Client: The target is transcription elongation factor SPT4 homolog 1, from Streptophyta: MGEAPAQIPTSFGHELRACLRCRLVKTYDQFRDSGCENCPFFKIEDDHERIVDVTTPNFNGIISMMDPRRSWAARWLRIGKFAPGCYTLAVSEALPEEMQFICQQARVQYVPPKRI

The starting binder is this minibinder: GKVISLKKILKYFRELIYKAVNAIIYSKKRPNIVYVEFYLPDEDVTVLVRYDANEEEYTFEILEENEDLDKEEVIEEAKYLMDEIVEELVEEN

Backbone model:
């Protein structure tokens, strides 16, 4: 259960991706090796198709969230219950319907992006 | 000009250098601008500080406060902490 911090990106640039549900930012390799710490139900480890389905390189803004439980910004961004980690302020793509269904089955909330 | 380095932000987060920091907010659309949210436990206050590396200009917003707060002292402390952080995060373009 995710009381430990999520991985922090180890490199920068084009390899960064954001989770479409929780907006966690890591490298592709980190998502491939360890998945999304906040969304284990996506089961994306070693699964290229699922990684590209539930993460996006198209995101805007970065928040390095050291204390999500205390942070005013975390409450505003709806990441207060997620692990400490690097998050994006906005994604412009929605989670695919199949993955939204997986969220429903896991009884976790998914909020699709509004227009930027 | 001077810009804020995302690489350095992520490096320092990974190394857990910023103990009073709740969050660091940055966008490449405004590469000279960084926001840092501080929690000052002795004062029990949350302060959002914006720094513009080109103008060398700060703004301060006290987000959560109690009635006995010495705002001038809080801003002075927040500025001191922000100066240490921006020294590490700013790079020349």
């Amino acid at each position: 259960m995710g009381e430990a911090p999520a991985q922090i990106p180890t490199s920068f640039g084009h390899e960064l991706r954001a989770c479409l549900r929780c907006r966690l930012v890591k490298t592709y390799d980190q998502f491939r090796d360890s998945g999304c710490e906040n969304c284990p139900f996506f089961k994306i480890e070693d699964d290229h198709e699922r990684i590209v389905d539930v993460t996006t390189p198209n995101f805007n803004g970065i928040i390095s969230m050291m204390d999500p439980r205390r942070s005013w910004a975390a409450r505003w961004l709806r990441i207060g219950k997620f692990a400490p980690g690097c998050y994006t302020l906005a994604v412009s793509e929605a989670l695919p319907e199949e993955m939204q269904f997986i969220c429903q089955q896991a009884r976790v909330q998914y909020v699709p992006p509004k227009r930027i | 000009g001077k810009v804020i380095s995302l690489k350095k932000i992520l490096k320092y987060f990974r190394e857990l250098i910023y103990k009073a920091v709740n969050a660091i907010i940055y966008s490449k659309k405004r590469p000279n601008i960084v926001y840092v949210e501080f929690y000052l436990p002795d004062e029990d206050v949350t302060v959002l500080v914006r720094y513009d590396a080109n103008e060398e200009e700060y703004t301060f917003e006290i987000l959560e406060e109690n009635e006995d707060l010495d705002k001038e002292e809080v801003i002075e402390e927040a500025k001191y902490l922000m100066d240490e952080i921006v020294e590490e995060l700013v790079e020349e373009n």

Consultant: Nothing here has been measured; all structures and effects on binding are model predictions.

Client: Binder Ile24, in the second strand, forms a backbone hydrogen bond with target Ser64 and rests against Met66. Categorise Ile24Met: affinity-enhancing, affinity-reducing or affinity-neutral.

Consultant: Affinity-neutral, as predicted. Methionine keeps both contacts, probably because it is also hydrophobic and the hydrogen bond needs only the backbone. The parent sequence stays.

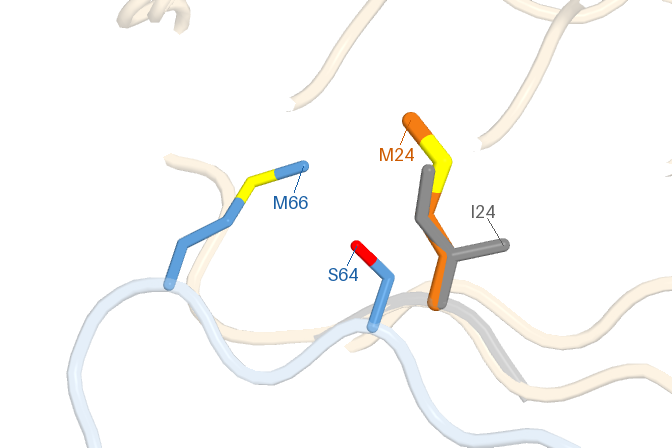
Ile24Met beside target Ser64 and Met66, with the old side chain gray, the new one orange and target residues blue. Throughout, dashed lines are the polar contacts of just the one model drawn; the text goes by what most predictions agree on, which may be fewer bonds.

Client: Binder Glu37, in the third strand, lies against target Ser71 and Trp72, hydrogen-bonding to Ser71 and the backbone of Trp72 and Ala73. Is Glu37Gly harmful or helpful?

Consultant: Very harmful, the model suggests, and it is dropped. The binder can no longer be placed reliably. Glutamate probably caps the start of a target helix, accepting hydrogen bonds from exposed backbone NH groups, which glycine cannot reach.

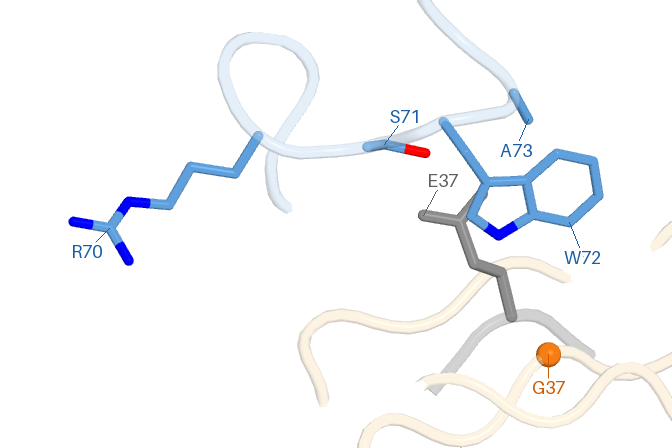
Glu37Gly with target Arg70, Ser71, Trp72 and Ala73.

Client: In the binder's first helix, Ile9 grazes target Ser64 and Arg14 leans on target Ile8. Is Ile9Phe/Arg14Gln likely to hurt the interaction?

Consultant: Yes, it is predicted to, so neither is kept. Phe9 meets target Ile62 and Ser64, while Gln14 has no lasting contact. Binder Leu16 gains target Met66, and binder Leu6 loses target Ile62. This step cannot separate the two replacements.

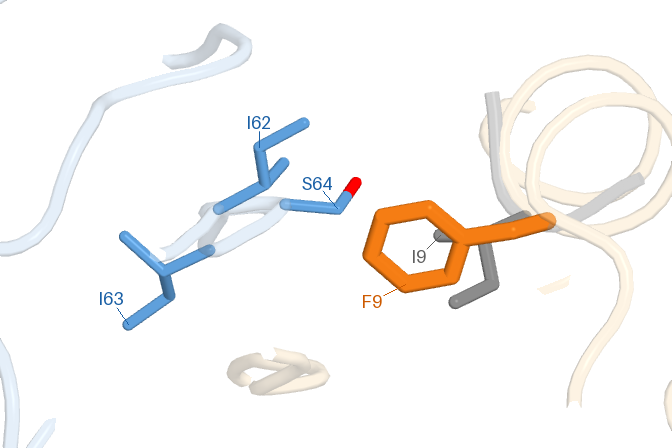
Ile9Phe with target Ile62, Ile63 and Ser64.

Client: Binder Ile17 sits in a loop with no stable target contact. Is Ile17Lys bad news for binding?

Consultant: No, the prediction is good news, and it joins the parent sequence. Lysine makes no stable contact either, so contacts don't explain the gain. A charged side chain may simply suit an exposed loop.

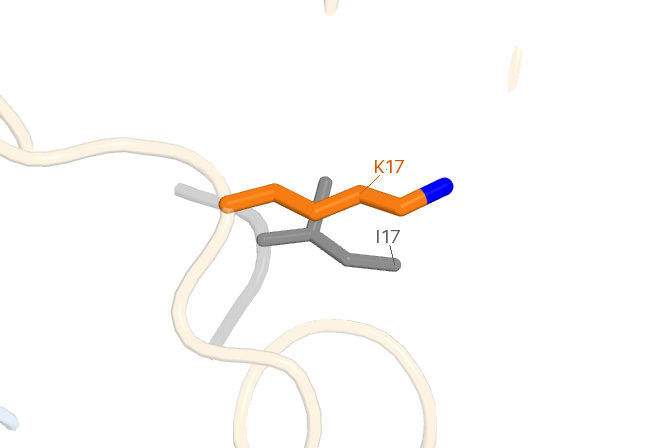
Ile17Lys, with no target residue near enough to draw.

Client: In the binder's first helix, Leu6 touches target Ile62, and Leu10 touches target Phe12 and Cys86. How would you categorise Leu6Val/Leu10Phe?

Consultant: Affinity-enhancing in the model, and both are carried forward. Val6 meets target Phe12, while Phe10 spans target Ile8, Pro9, Ile62 and Cys86. Binder Phe13 gains target Pro84, and binder Lys7 loses target Phe12. The pair may fit this hydrophobic patch better, though neither earns the credit alone.

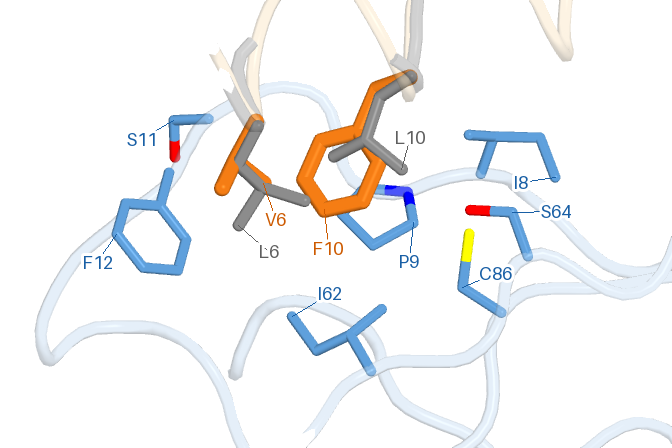
Leu6Val/Leu10Phe with target Ile8, Pro9, Ser11, Phe12, Ile62, Ser64 and Cys86.

Client: Binder Phe13, on the same helix, nestles among target Ile8, Ser64, Met65, Met66, Pro84, Gly85 and Cys86. Does Phe13Tyr harm or help?

Consultant: It is predicted to harm, so phenylalanine stays. Tyrosine hydrogen-bonds to the backbone of target Met65 and Gly85 but loses Pro84 and Cys86. The new bonds may not repay the cost of burying a hydroxyl and disturbing the packing.

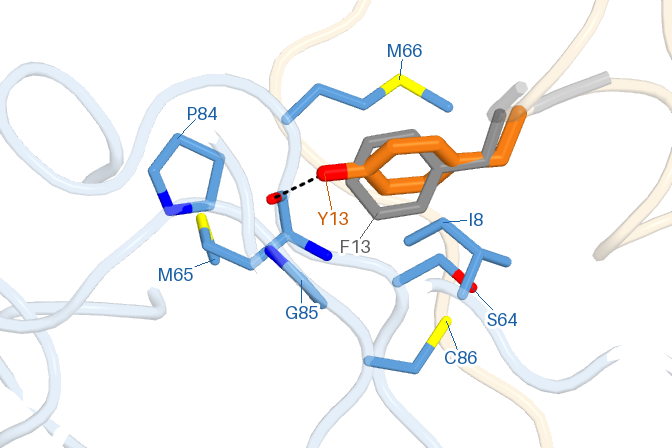
Phe13Tyr with target Ile8, Ser64, Met65, Met66, Pro84, Gly85 and Cys86.

Client: Binder Glu37 still bonds to target Ser71, Trp72 and Ala73. Would Glu37Lys hurt the interaction?

Consultant: Yes, severely in the prediction, and it is discarded. No dependable binding arrangement emerges. Lysine cannot accept those hydrogen bonds, and its positive charge probably suits a helix start poorly.

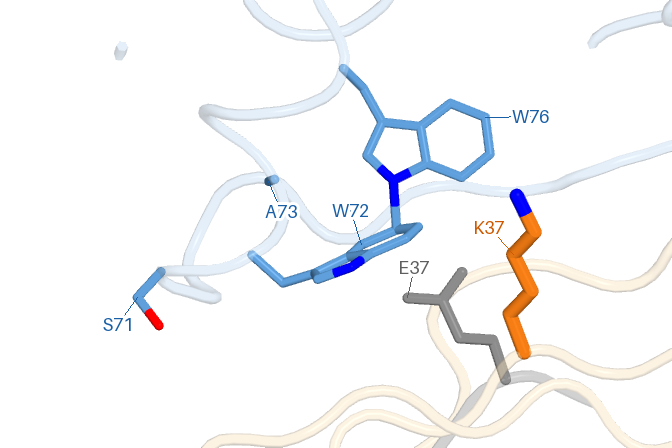
Glu37Lys with target Ser71, Trp72, Ala73 and Trp76.

Client: Binder Leu63, in a loop, rests on target Trp72. Is Leu63Lys bad news?

Consultant: No, the predicted effect is neither good nor bad, and leucine stays. Lysine also lies against the tryptophan, its hydrocarbon stem presumably standing in for leucine.

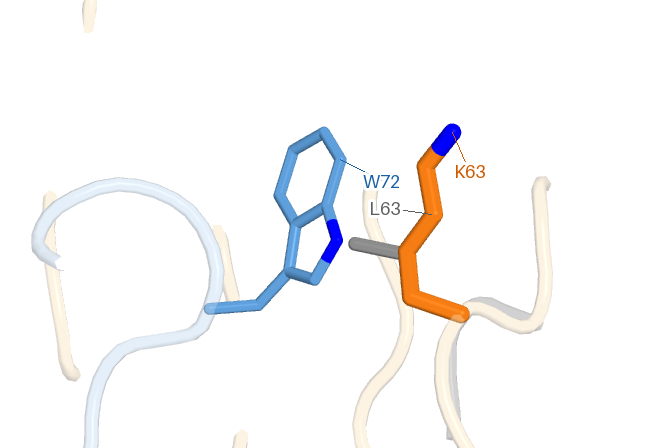
Leu63Lys beside target Trp72.

Client: Return to binder Glu37 and its bonds to target Ser71, Trp72 and Ala73. Which category fits Glu37Ala?

Consultant: Strongly affinity-reducing, by prediction, so it is not kept. The binder's placement is again uncertain. Alanine lacks glycine's flexibility, which suggests the missing carboxylate is the shared problem.

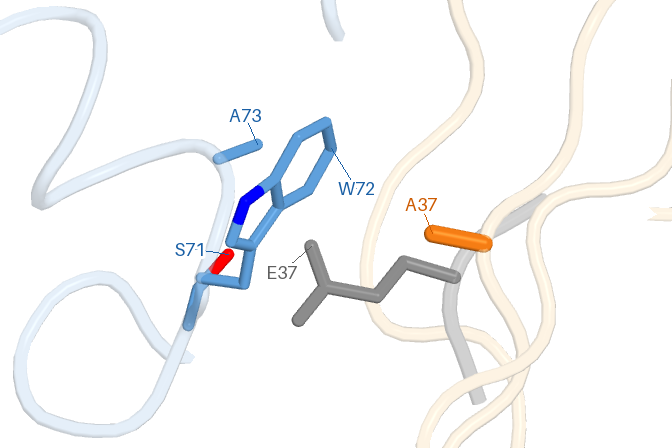
Glu37Ala with target Ser71, Trp72 and Ala73.

Client: At that same binder position, facing target Ser71 to Ala73, is Glu37Arg harmful or helpful?

Consultant: Very harmful in the model, which finds no trustworthy complex, so glutamate remains. Arginine is long and polar, but it donates hydrogen bonds where the target seems to need an acceptor.

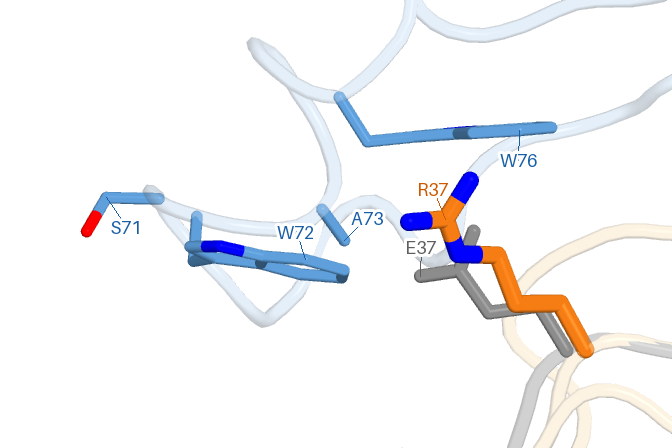
Glu37Arg with target Ser71, Trp72, Ala73 and Trp76.

Client: Binder Ile24 pairs with the backbone of target Ser64 and touches Met66. Is Ile24Glu likely to hurt?

Consultant: Yes, weaker binding is expected, and it is set aside. Both contacts survive, but binder Phe10 loses target Ile8. Since methionine is tolerated here, the likely cost is a charge against hydrophobic Met66.

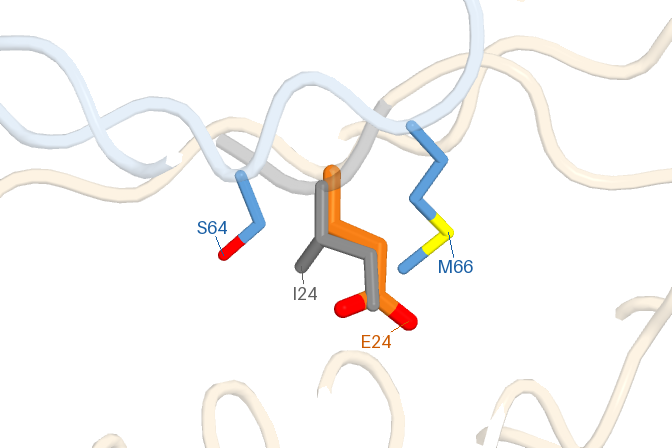
Ile24Glu with target Ser64 and Met66.

Client: Binder Ile9 only brushes target Ser64. Is Ile9Phe alone bad news?

Consultant: Yes, the prediction is bad news, so isoleucine stays. The ring reaches target Ile62 and Ser64, but added contact need not mean better fit, and it may crowd the interface. It could account for some of the earlier loss alongside Arg14Gln.

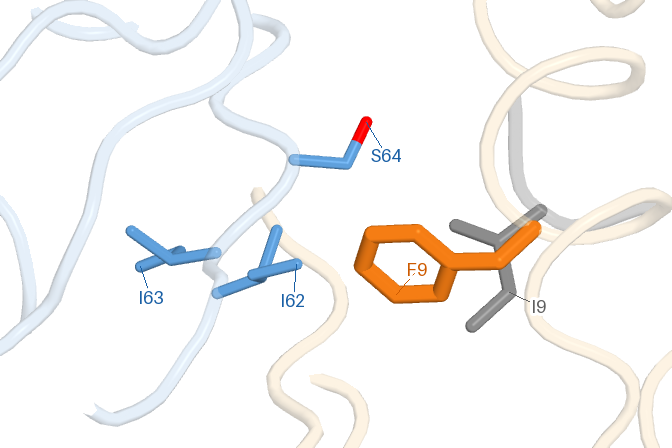
Ile9Phe with target Ile62, Ile63 and Ser64.

Client: Binder Glu64, in a loop, touches target Trp72 and forms a salt bridge with Arg75. Categorise Glu64Gly.

Consultant: Predicted affinity-neutral, leaving the parent sequence unchanged. Glycine loses the bridge and hardly reaches target Trp72, while binder Lys7 regains target Phe12. The bridge may add little because water competes for exposed charges.

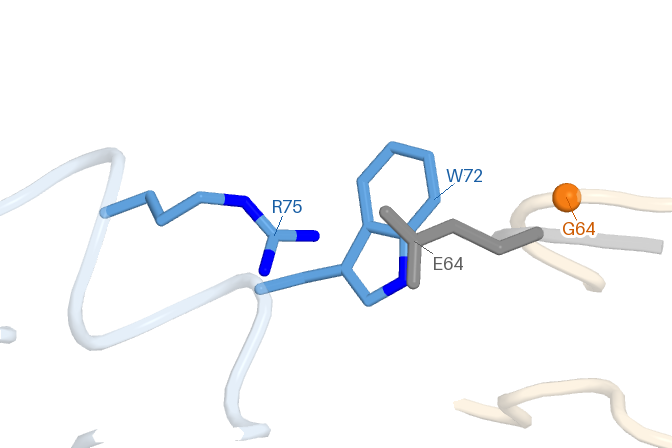
Glu64Gly with target Trp72 and Arg75.

Client: Binder Ser27, in the loop after the second strand, now only skims target Asn60 and Gly61. Is Ser27Asn harmful or helpful?

Consultant: Helpful, according to the model, and it enters the parent sequence. Asparagine hydrogen-bonds to target Asn60 and rests against Gly61, probably thanks to its longer reach. Binder Asn22 also gains a hydrogen bond to target Arg70, while binder Lys29 loses target Asn60.

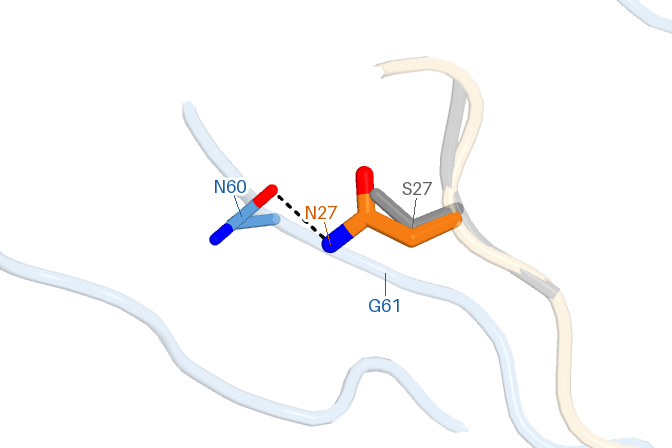
Ser27Asn with target Asn60 and Gly61.

Client: Binder Phe13 fills the pocket around target Met65 and Gly85. Binder Asn22, in the second strand, makes backbone bonds with target Met66 and Asp67, hydrogen-bonds to Arg70 and touches Ser71. Would Phe13Tyr/Asn22Trp hurt?

Consultant: Yes, it is expected to, and both are dropped. Tyr13 again trades target Pro84 and Cys86 for hydrogen bonds. Trp22 lies against target Asp67, Arg70 and Ser71 but keeps only its bond to Met66, and binder Ala23 loses target Met65. Tyrosine is unfavorable by itself, so tryptophan's share is unclear.

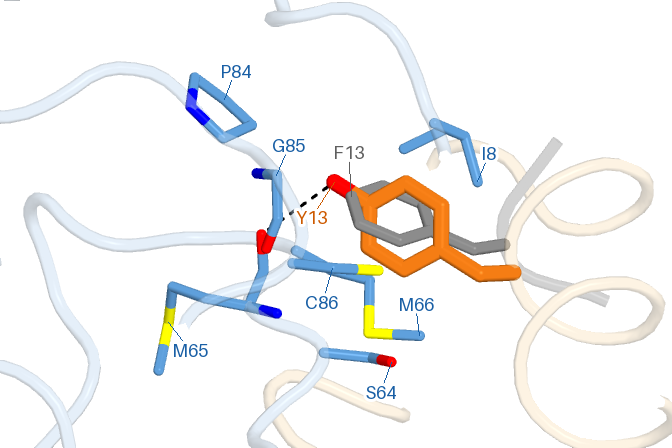
Phe13Tyr with target Ile8, Ser64, Met65, Met66, Pro84, Gly85 and Cys86.

Client: Then is Asn22Trp alone bad news, at that binder position bonded to target Met66, Asp67 and Arg70?

Consultant: Yes, bad news in the prediction, and asparagine stays. Tryptophan keeps the backbone bonds and lies against target Asp67, Arg70 and Ser71, but the hydrogen bond to Arg70 goes. Binder Tyr39 also loses that arginine, while binder Lys7 gains target Phe12. A bulky ring seems ill suited to this polar spot.

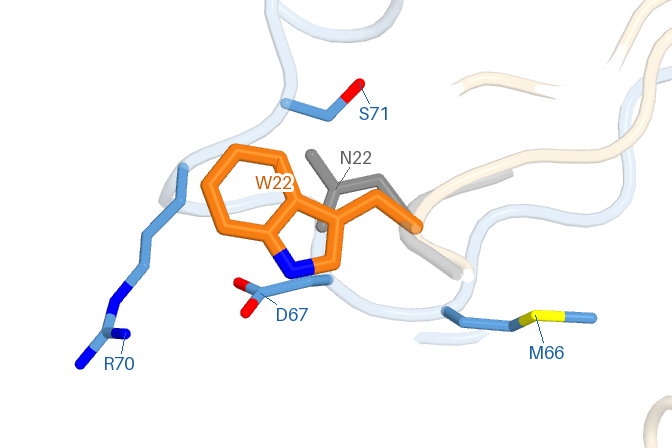
Asn22Trp with target Met66, Asp67, Arg70 and Ser71.

Client: Binder Val6, in the first helix, touches target Phe12. Which category fits Val6Tyr?

Consultant: Affinity-reducing, as modelled, so valine stays. Tyrosine still meets target Phe12, and binder Lys7 now does too. The contacts don't explain the loss, though the ring may be too large.

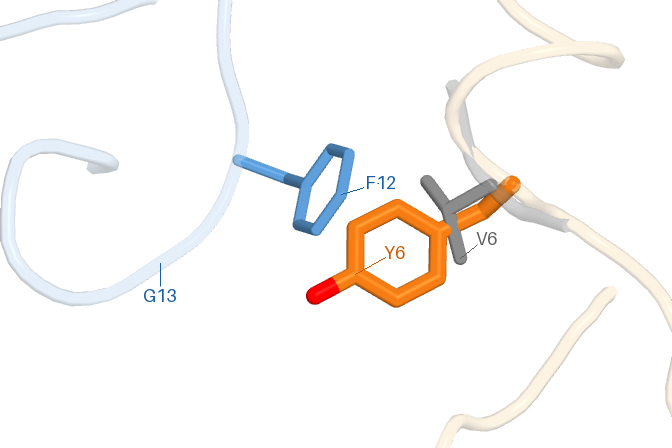
Val6Tyr with target Phe12 and Gly13.

Client: Which design is best overall?

Consultant: The one carrying Leu6Val/Leu10Phe/Ile17Lys/Ser27Asn, predicted to be far better than the start, with a confidently modelled interface: GKVISVKKIFKYFRELKYKAVNAIIYNKKRPNIVYVEFYLPDEDVTVLVRYDANEEEYTFEILEENEDLDKEEVIEEAKYLMDEIVEELVEEN

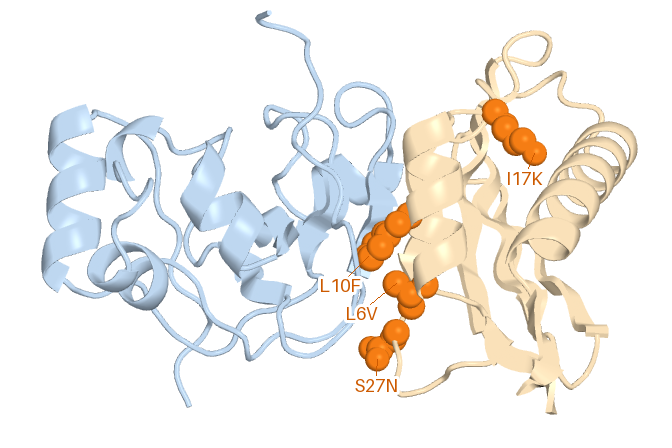
The whole final complex, with the target pale blue, the binder pale orange and side chains that differ from the start as orange spheres.

Client: What does this target want from a binder?

Consultant: The predictions favor, above all, glutamate at binder position 37, hydrogen-bonding to target Ser71 and the helix start at Trp72 and Ala73. Glycine, alanine, lysine and arginine all fare far worse.

They also favor a binder strand, positions 22 to 26, paired with the target backbone from Ile62 to Asp67. It does best with a hydrophobic side chain at 24, and with asparagines at 22 and 27 to reach target Arg70 and Asn60.

On the binder's helix, they favor Phe13 in its pocket and Val6 together with Phe10 on the hydrophobic patch around target Ile8, Phe12 and Ile62. Away from the interface, lysine is preferred to isoleucine at binder position 17, while positions 63 and 64 appear tolerant.

They argue against a hydroxyl on the binder's ring at 13, a negative charge at 24, and large aromatics at 6, 9 or 22, even where these add contacts.